# Remodelling a nanobody interface on a DUF2019 protein

The surface covered by the nanobody was a largely helical face of a DUF2019 domain-containing protein from Methylocystis. It combined aromatic and aliphatic side chains with a group of arginines and with loops bearing acidic residues. No design was made or assayed, and all structures and outcomes were computed.

Target sequence: MPAKKRSPFAWIIIERFRQSAKVADFGYQQEDHAMQLAGLRAVDRAAKQLDLVCGPDGRLELVPLLDDPDLSVAVFAAGYLVKRMPERALAVLNDIEQRGHVEVRMTAGSILRRYKKGELDM

Starting nanobody: QVQLVESGGGLVQAGGSLRLSCAASRRTSSISETAWFRQAPGKEREFVAKIYRRSGKATYGDSVKGRFTISRDNAEYLVYLQMDSLKPEDTAVYYCAAVEYNLRLDSPKGYEYWGQGTQVTVSS

Predicted structure:
Amino acid sequence: MPAKKRSPFAWIIIERFRQSAKVADFGYQQEDHAMQLAGLRAVDRAAKQLDLVCGPDGRLELVPLLDDPDLSVAVFAAGYLVKRMPERALAVLNDIEQRGHVEVRMTAGSILRRYKKGELDM
Amino acid sequence: QVQLVESGGGLVQAGGSLRLSCAASRRTSSISETAWFRQAPGKEREFVAKIYRRSGKATYGDSVKGRFTISRDNAEYLVYLQMDSLKPEDTAVYYCAAVEYNLRLDSPKGYEYWGQGTQVTVSS
């Protein structure tokens, strides 16, 4: 079967994901509850929009973000991908946990621990 | 890995005060937030208050604003909940919770570590 055509809106949704991940991480750095919450909600909405708009594998549009130079983007992308492609996403999460700035290390650690317990809601 | 123990619960008359304490089994620099939740019989767990480790900023649930104060020991492994002007509606089991990074800020699901709870009963 030929590859499913990508939604023309995938790039917009991916960019919203990117920017929202940065907002969530910056909110965390500033201990700004409202900013962090807004970022977390927007990241979640973008991931779910990909699932809805780009077909059942739409979440995989986040895969290029696993290599994003901004670790706040990569860590959230890995979190939203880990249930679907655990091998690569876990490698990214473990790497960030070892070498990222404090906030992304803690984010990666939380995702890893919840994934291992079967409690990750992403 | 982190164990939380609550203390300070008990029976108090309406209008009275109680102070709850939450102790962690070890000091950890990885905990970013400590919070109090409560659960009345037949209800879901309700957010009460949280405190950020680094800044000491606090956030409160609407039902307790102005009556409850969350604070911390400078040693960063004791967290307190001062409860003033208590009402019968405040009767619940109070739980201490903590997290390294809160993926779900407005939900108990955002917290990784939980205490066993301490009962607070406010009589009329």

In the starting model, CDR2 gathered around target E31 and H33. CDR3 laid Y101, L103 and L105 against the helices, while its E100 and E112 paired with target arginines. Each design was built on the best one so far, termed the baseline, and compared with it.

## K109P and E112D

K109P with E112D brought a predicted loss in complex formation. Binder K109 had only grazed the target, whereas E112 had hydrogen-bonded to target S110 and formed salt bridges with R113 and R114. The variant could not be placed reliably. Aspartate may have been too short, or proline may have distorted the loop.

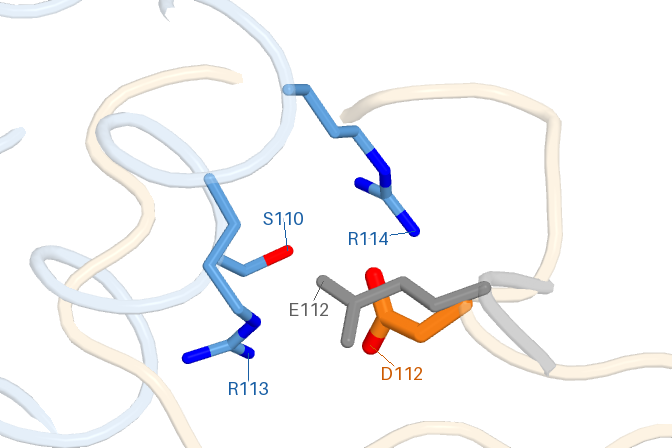
E112D is overlaid on the baseline pose near target S110, R113 and R114, with the old side chain gray, the new one orange and target residues blue. Throughout, dashed lines are the polar contacts of just the one model drawn; the text counts only contacts that most of the models share.

## L103W and Y111E

The L103W and Y111E variant was predicted to bind less tightly than the baseline. Binder L103 had rested against target I111 and R114, and binder Y111 had brushed the same arginine. No dependable pose emerged, so crowding by the large indole remained only a possibility.

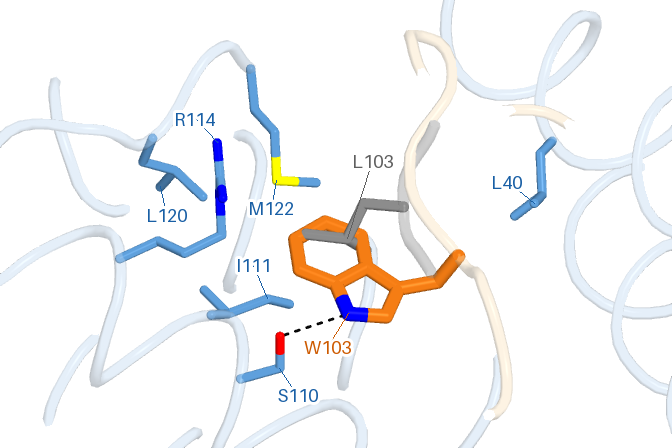
L103W is shown among target L40, I111, R114 and M122.

## E100D and E112Y

With E100D and E112Y in place, predicted binding fell. Both binder glutamates had formed salt bridges with target R113. The new contacts were uncertain, but shortening one acid and removing the other plausibly weakened this charge pairing.

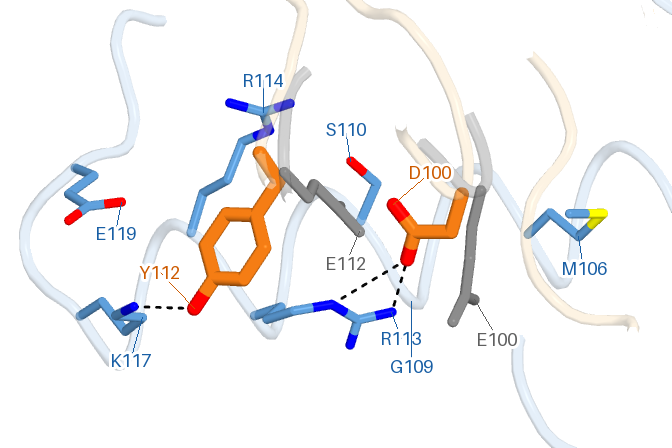
E112Y and E100D are shown near target S110, R113 and R114.

## Y52R and E100D

For Y52R with E100D, the computed consequence was a loss of binding. Binder Y52 had lain against target E31, and binder E100 had engaged target Y28 and R113. Although arginine could in principle pair with E31, the model gave no trustworthy arrangement, and the starting sequence remained the baseline.

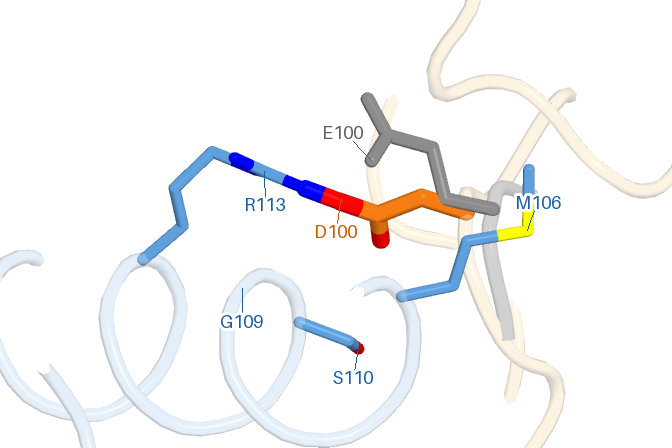
E100D is shown beside target M106, S110 and R113.

## Y101F and L103F

The Y101F and L103F variant was modelled as binding more tightly and became the baseline. Binder F103 kept the leucine's contacts with target I111 and R114 and added T107, S110 and M122. Binder F101 exchanged target M106 for L40 and gained a backbone hydrogen bond to R114.

Binder E112 meanwhile lost its bonds to target S110 and R114 and settled against R113. Broader nonpolar packing probably outweighed those losses, although neither mutation could be credited separately.

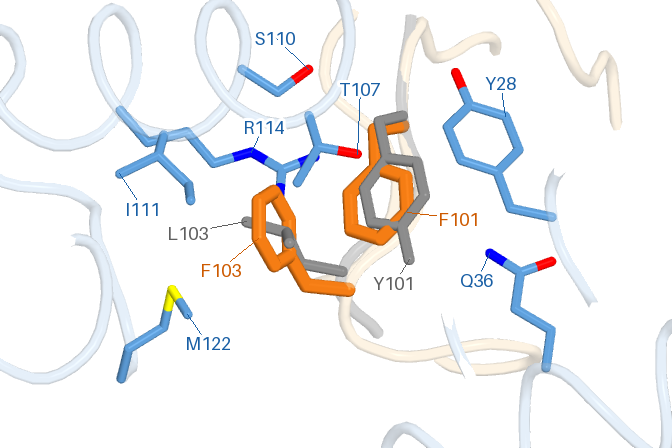
Y101F and L103F are shown with target Y28, T107, I111, R114 and M122.

## S32H and L105N

With S32H and L105N introduced, expected affinity declined. Binder H32 packed against target Y28 and E31, which serine had only skimmed in this baseline. Binder N105 gained a hydrogen bond to target H33 but gave up the leucine's contacts with Q36 and L40. A polar amide may have been a poor substitute on this partly hydrophobic patch.

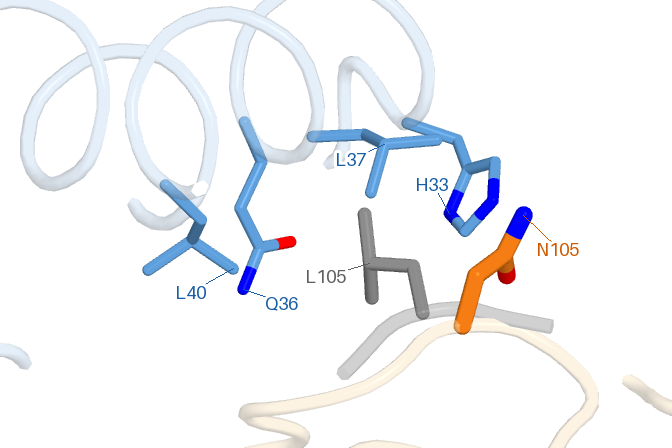
L105N is shown against target H33, Q36, L37 and L40.

## S32Y and F101W

S32Y with F101W produced a large predicted loss in complex formation. Binder F101 had fitted among target Y28, L40, F76 and T107, with binder S32 also close to Y28. Enlarging both may have overfilled this region, although no reliable pose was available to confirm it.

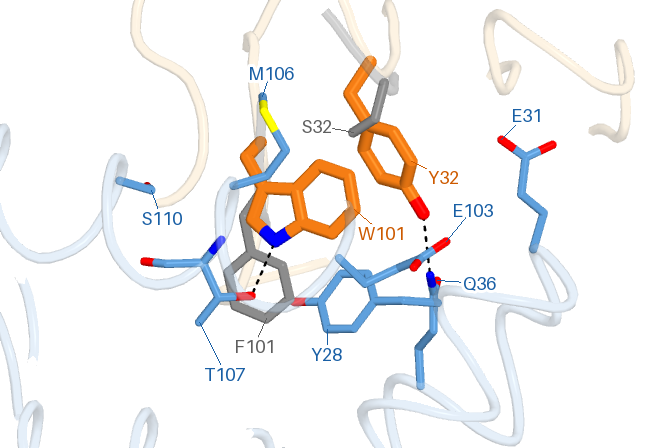
F101W and S32Y are shown near target Y28, E31, M106 and T107.

## F103R and Y111L

The F103R and Y111L variant was predicted to bind far less tightly, and its position on the target was unresolved. Binder Y111 had made only marginal contact, but F103 had covered a patch that included target I111, R114 and M122. Arginine presumably suited neither the nonpolar side chains nor the neighbouring positive charge.

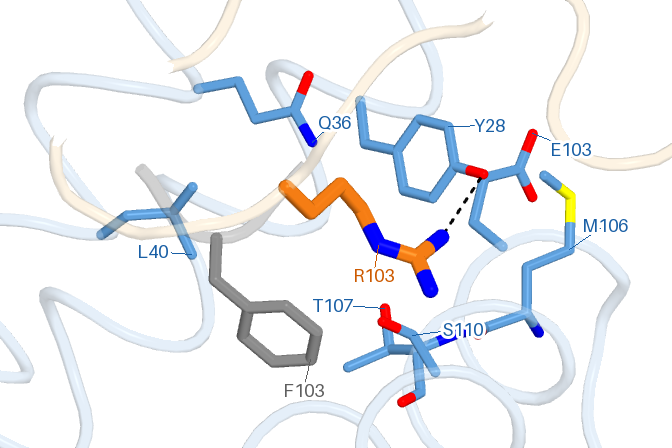
F103R is shown with target Y28, L40, T107 and S110.

## R54N and R104Y

With R54N and R104Y in place, predicted binding rose, and both were carried forward. Binder N54 gave up salt bridges to target E31 and E103 and a bond to the Q29 backbone, but hydrogen-bonded to E31 through both side chain and backbone. Binder Y104 lost salt bridges to target D44 and D121 while keeping the bond to the D121 backbone.

Binder R104 had also lain near target K48, so relief of repulsion may have contributed. Elsewhere, binder N102 gained a backbone hydrogen bond to target Q36, and binder F101 lost its own to target R114. The share owed to each mutation was not isolated.

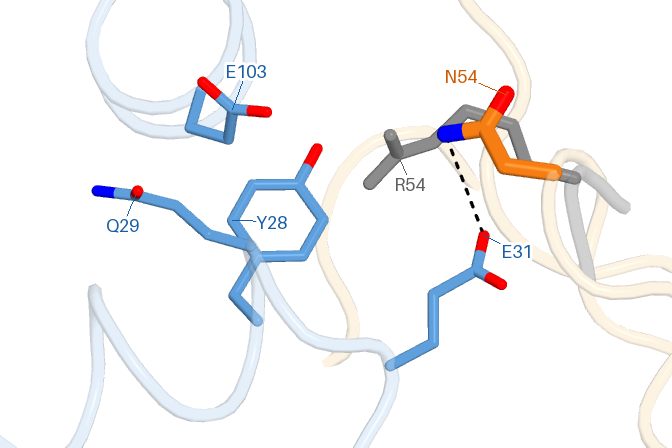
R54N is shown beside target Y28, Q29, E31 and E103.

## N54D and F103Y

For N54D with F103Y, the computed consequence was a severe loss of binding, with no credible pose. Binder N54 had hydrogen-bonded to target E31, which an aspartate might repel. Binder F103 had contacted target I111 and M122, where an added hydroxyl might be costly to bury.

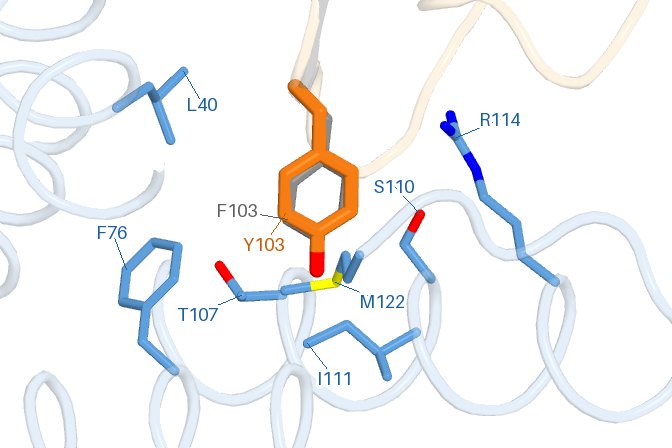
F103Y is shown among target F76, I111, R114 and M122.

## S32I and N54Y

The S32I and N54Y variant was expected to bind much more weakly than the baseline. Binder S32 had sat against target Y28, and binder N54 against target E31. The new contacts could not be established, but bulky replacements for these small polar residues may have disrupted a close fit.

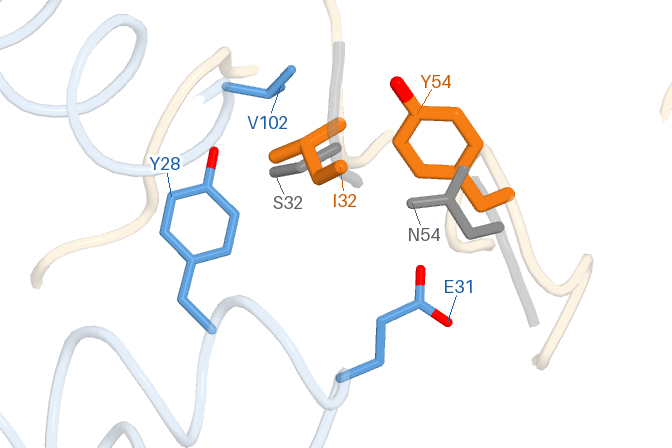
N54Y and S32I are shown near target Y28, E31 and V102.

## E100R and Y111S

With E100R and Y111S introduced, modelled binding fell sharply and the pose became uncertain. Reversing the charge of binder E100 probably turned its salt bridge with target R113 into a repulsion. Binder Y111 had scarcely met the target, although its ring may have supported CDR3.

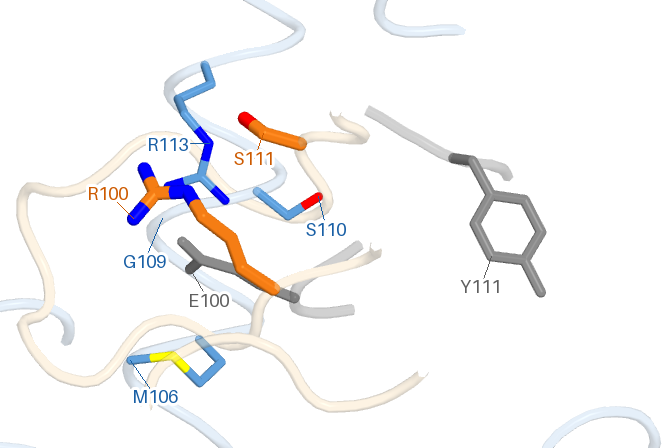
E100R and Y111S are overlaid on the baseline pose with target M106, S110 and R113.

## F103I and Y113L

F103I with Y113L caused a large predicted loss in complex formation. Isoleucine perhaps could not span target S110, I111, R114 and M122 as the ring had, and leucine lacked a side-chain group to reproduce the hydrogen bond from binder Y113 to target R113. Without a reliable pose, neither explanation could be checked.

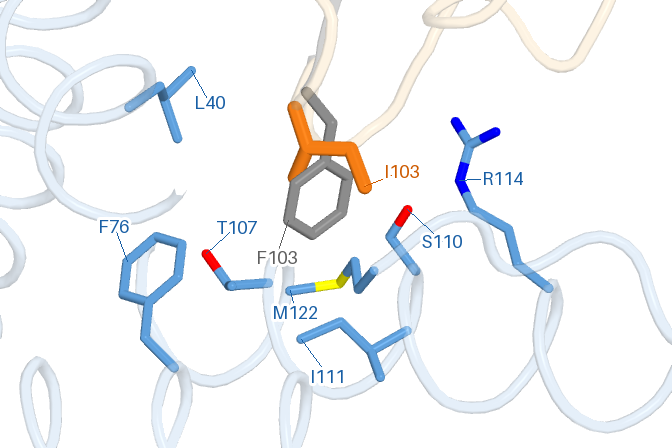
F103I is shown among target S110, I111, R114 and M122.

## S29G and F101Y

The S29G and F101Y variant was predicted to bind more tightly and became the baseline. The restored binder Y101 kept target Y28, F76 and T107, released L40 and regained a backbone hydrogen bond to S110. Binder F103 added packing with target F76 and T107, as did binder Y104 with target D121.

Binder position 29 made no persistent contact before or after, so the contacts did not explain any contribution from glycine. Since exchanges in both directions at position 101 accompanied gains, either ring appeared acceptable.

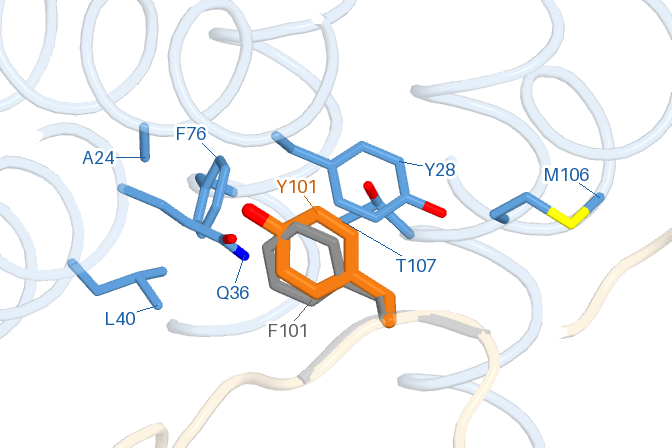
F101Y is shown with target Y28, L40, F76 and T107.

## S32D and G110D

With S32D and G110D in place, predicted binding dropped steeply. Binder S32 had touched target Y28, and the backbone of binder G110 had hydrogen-bonded to target R114. No convincing complex was obtained. A charge beside the aromatic ring may have been unfavourable, or the loop may have needed glycine's conformational freedom.

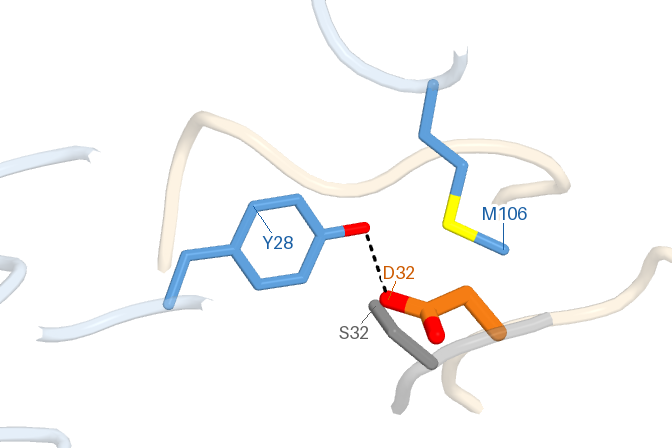
S32D is shown beside target Y28 and M106.

## S29G, R54N, L103F and R104Y together

The best design overall carried S29G, R54N, L103F and R104Y. Its predicted binding was far better than that of the starting nanobody, and its interface was modelled with moderate confidence.

Final nanobody: QVQLVESGGGLVQAGGSLRLSCAASRRTGSISETAWFRQAPGKEREFVAKIYRNSGKATYGDSVKGRFTISRDNAEYLVYLQMDSLKPEDTAVYYCAAVEYNFYLDSPKGYEYWGQGTQVTVSS

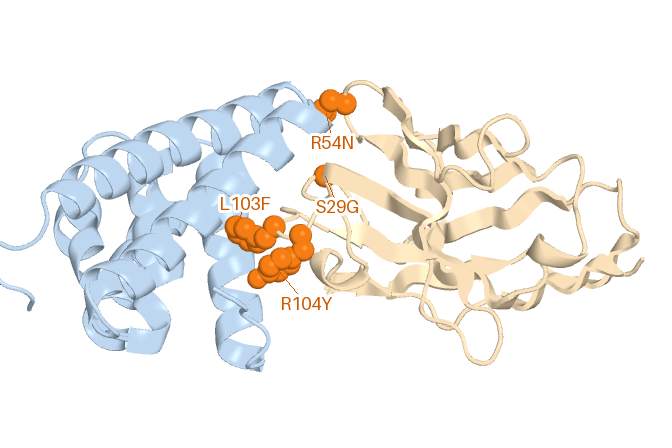
The final complex is shown with the target pale blue, the binder pale orange and the side chains that differ from the start as orange spheres.

Because mutations came in pairs, preferences at single positions remained inferences. The predictions favoured a hydrophobic CDR3 core, with tyrosine or phenylalanine at binder position 101 against target Y28 and F76, phenylalanine at 103 against target I111 and M122, and leucine at 105 against target L37 and L40. Around this core, they favoured binder glutamates at 100 and 112 facing target R113, and neutral hydrogen-bonding residues at the acidic loops, with binder N54 and S55 at target E31 and binder Y104 at target D121.

The predictions also favoured keeping binder S32 and G110 small and retaining its tyrosines at 52, 111 and 113. They disfavoured designs with tryptophan in the core, polar groups at 103 or 105, isoleucine at 103, aspartate or tyrosine at 54, or any shortening, removal or reversal of the acids that met target R113.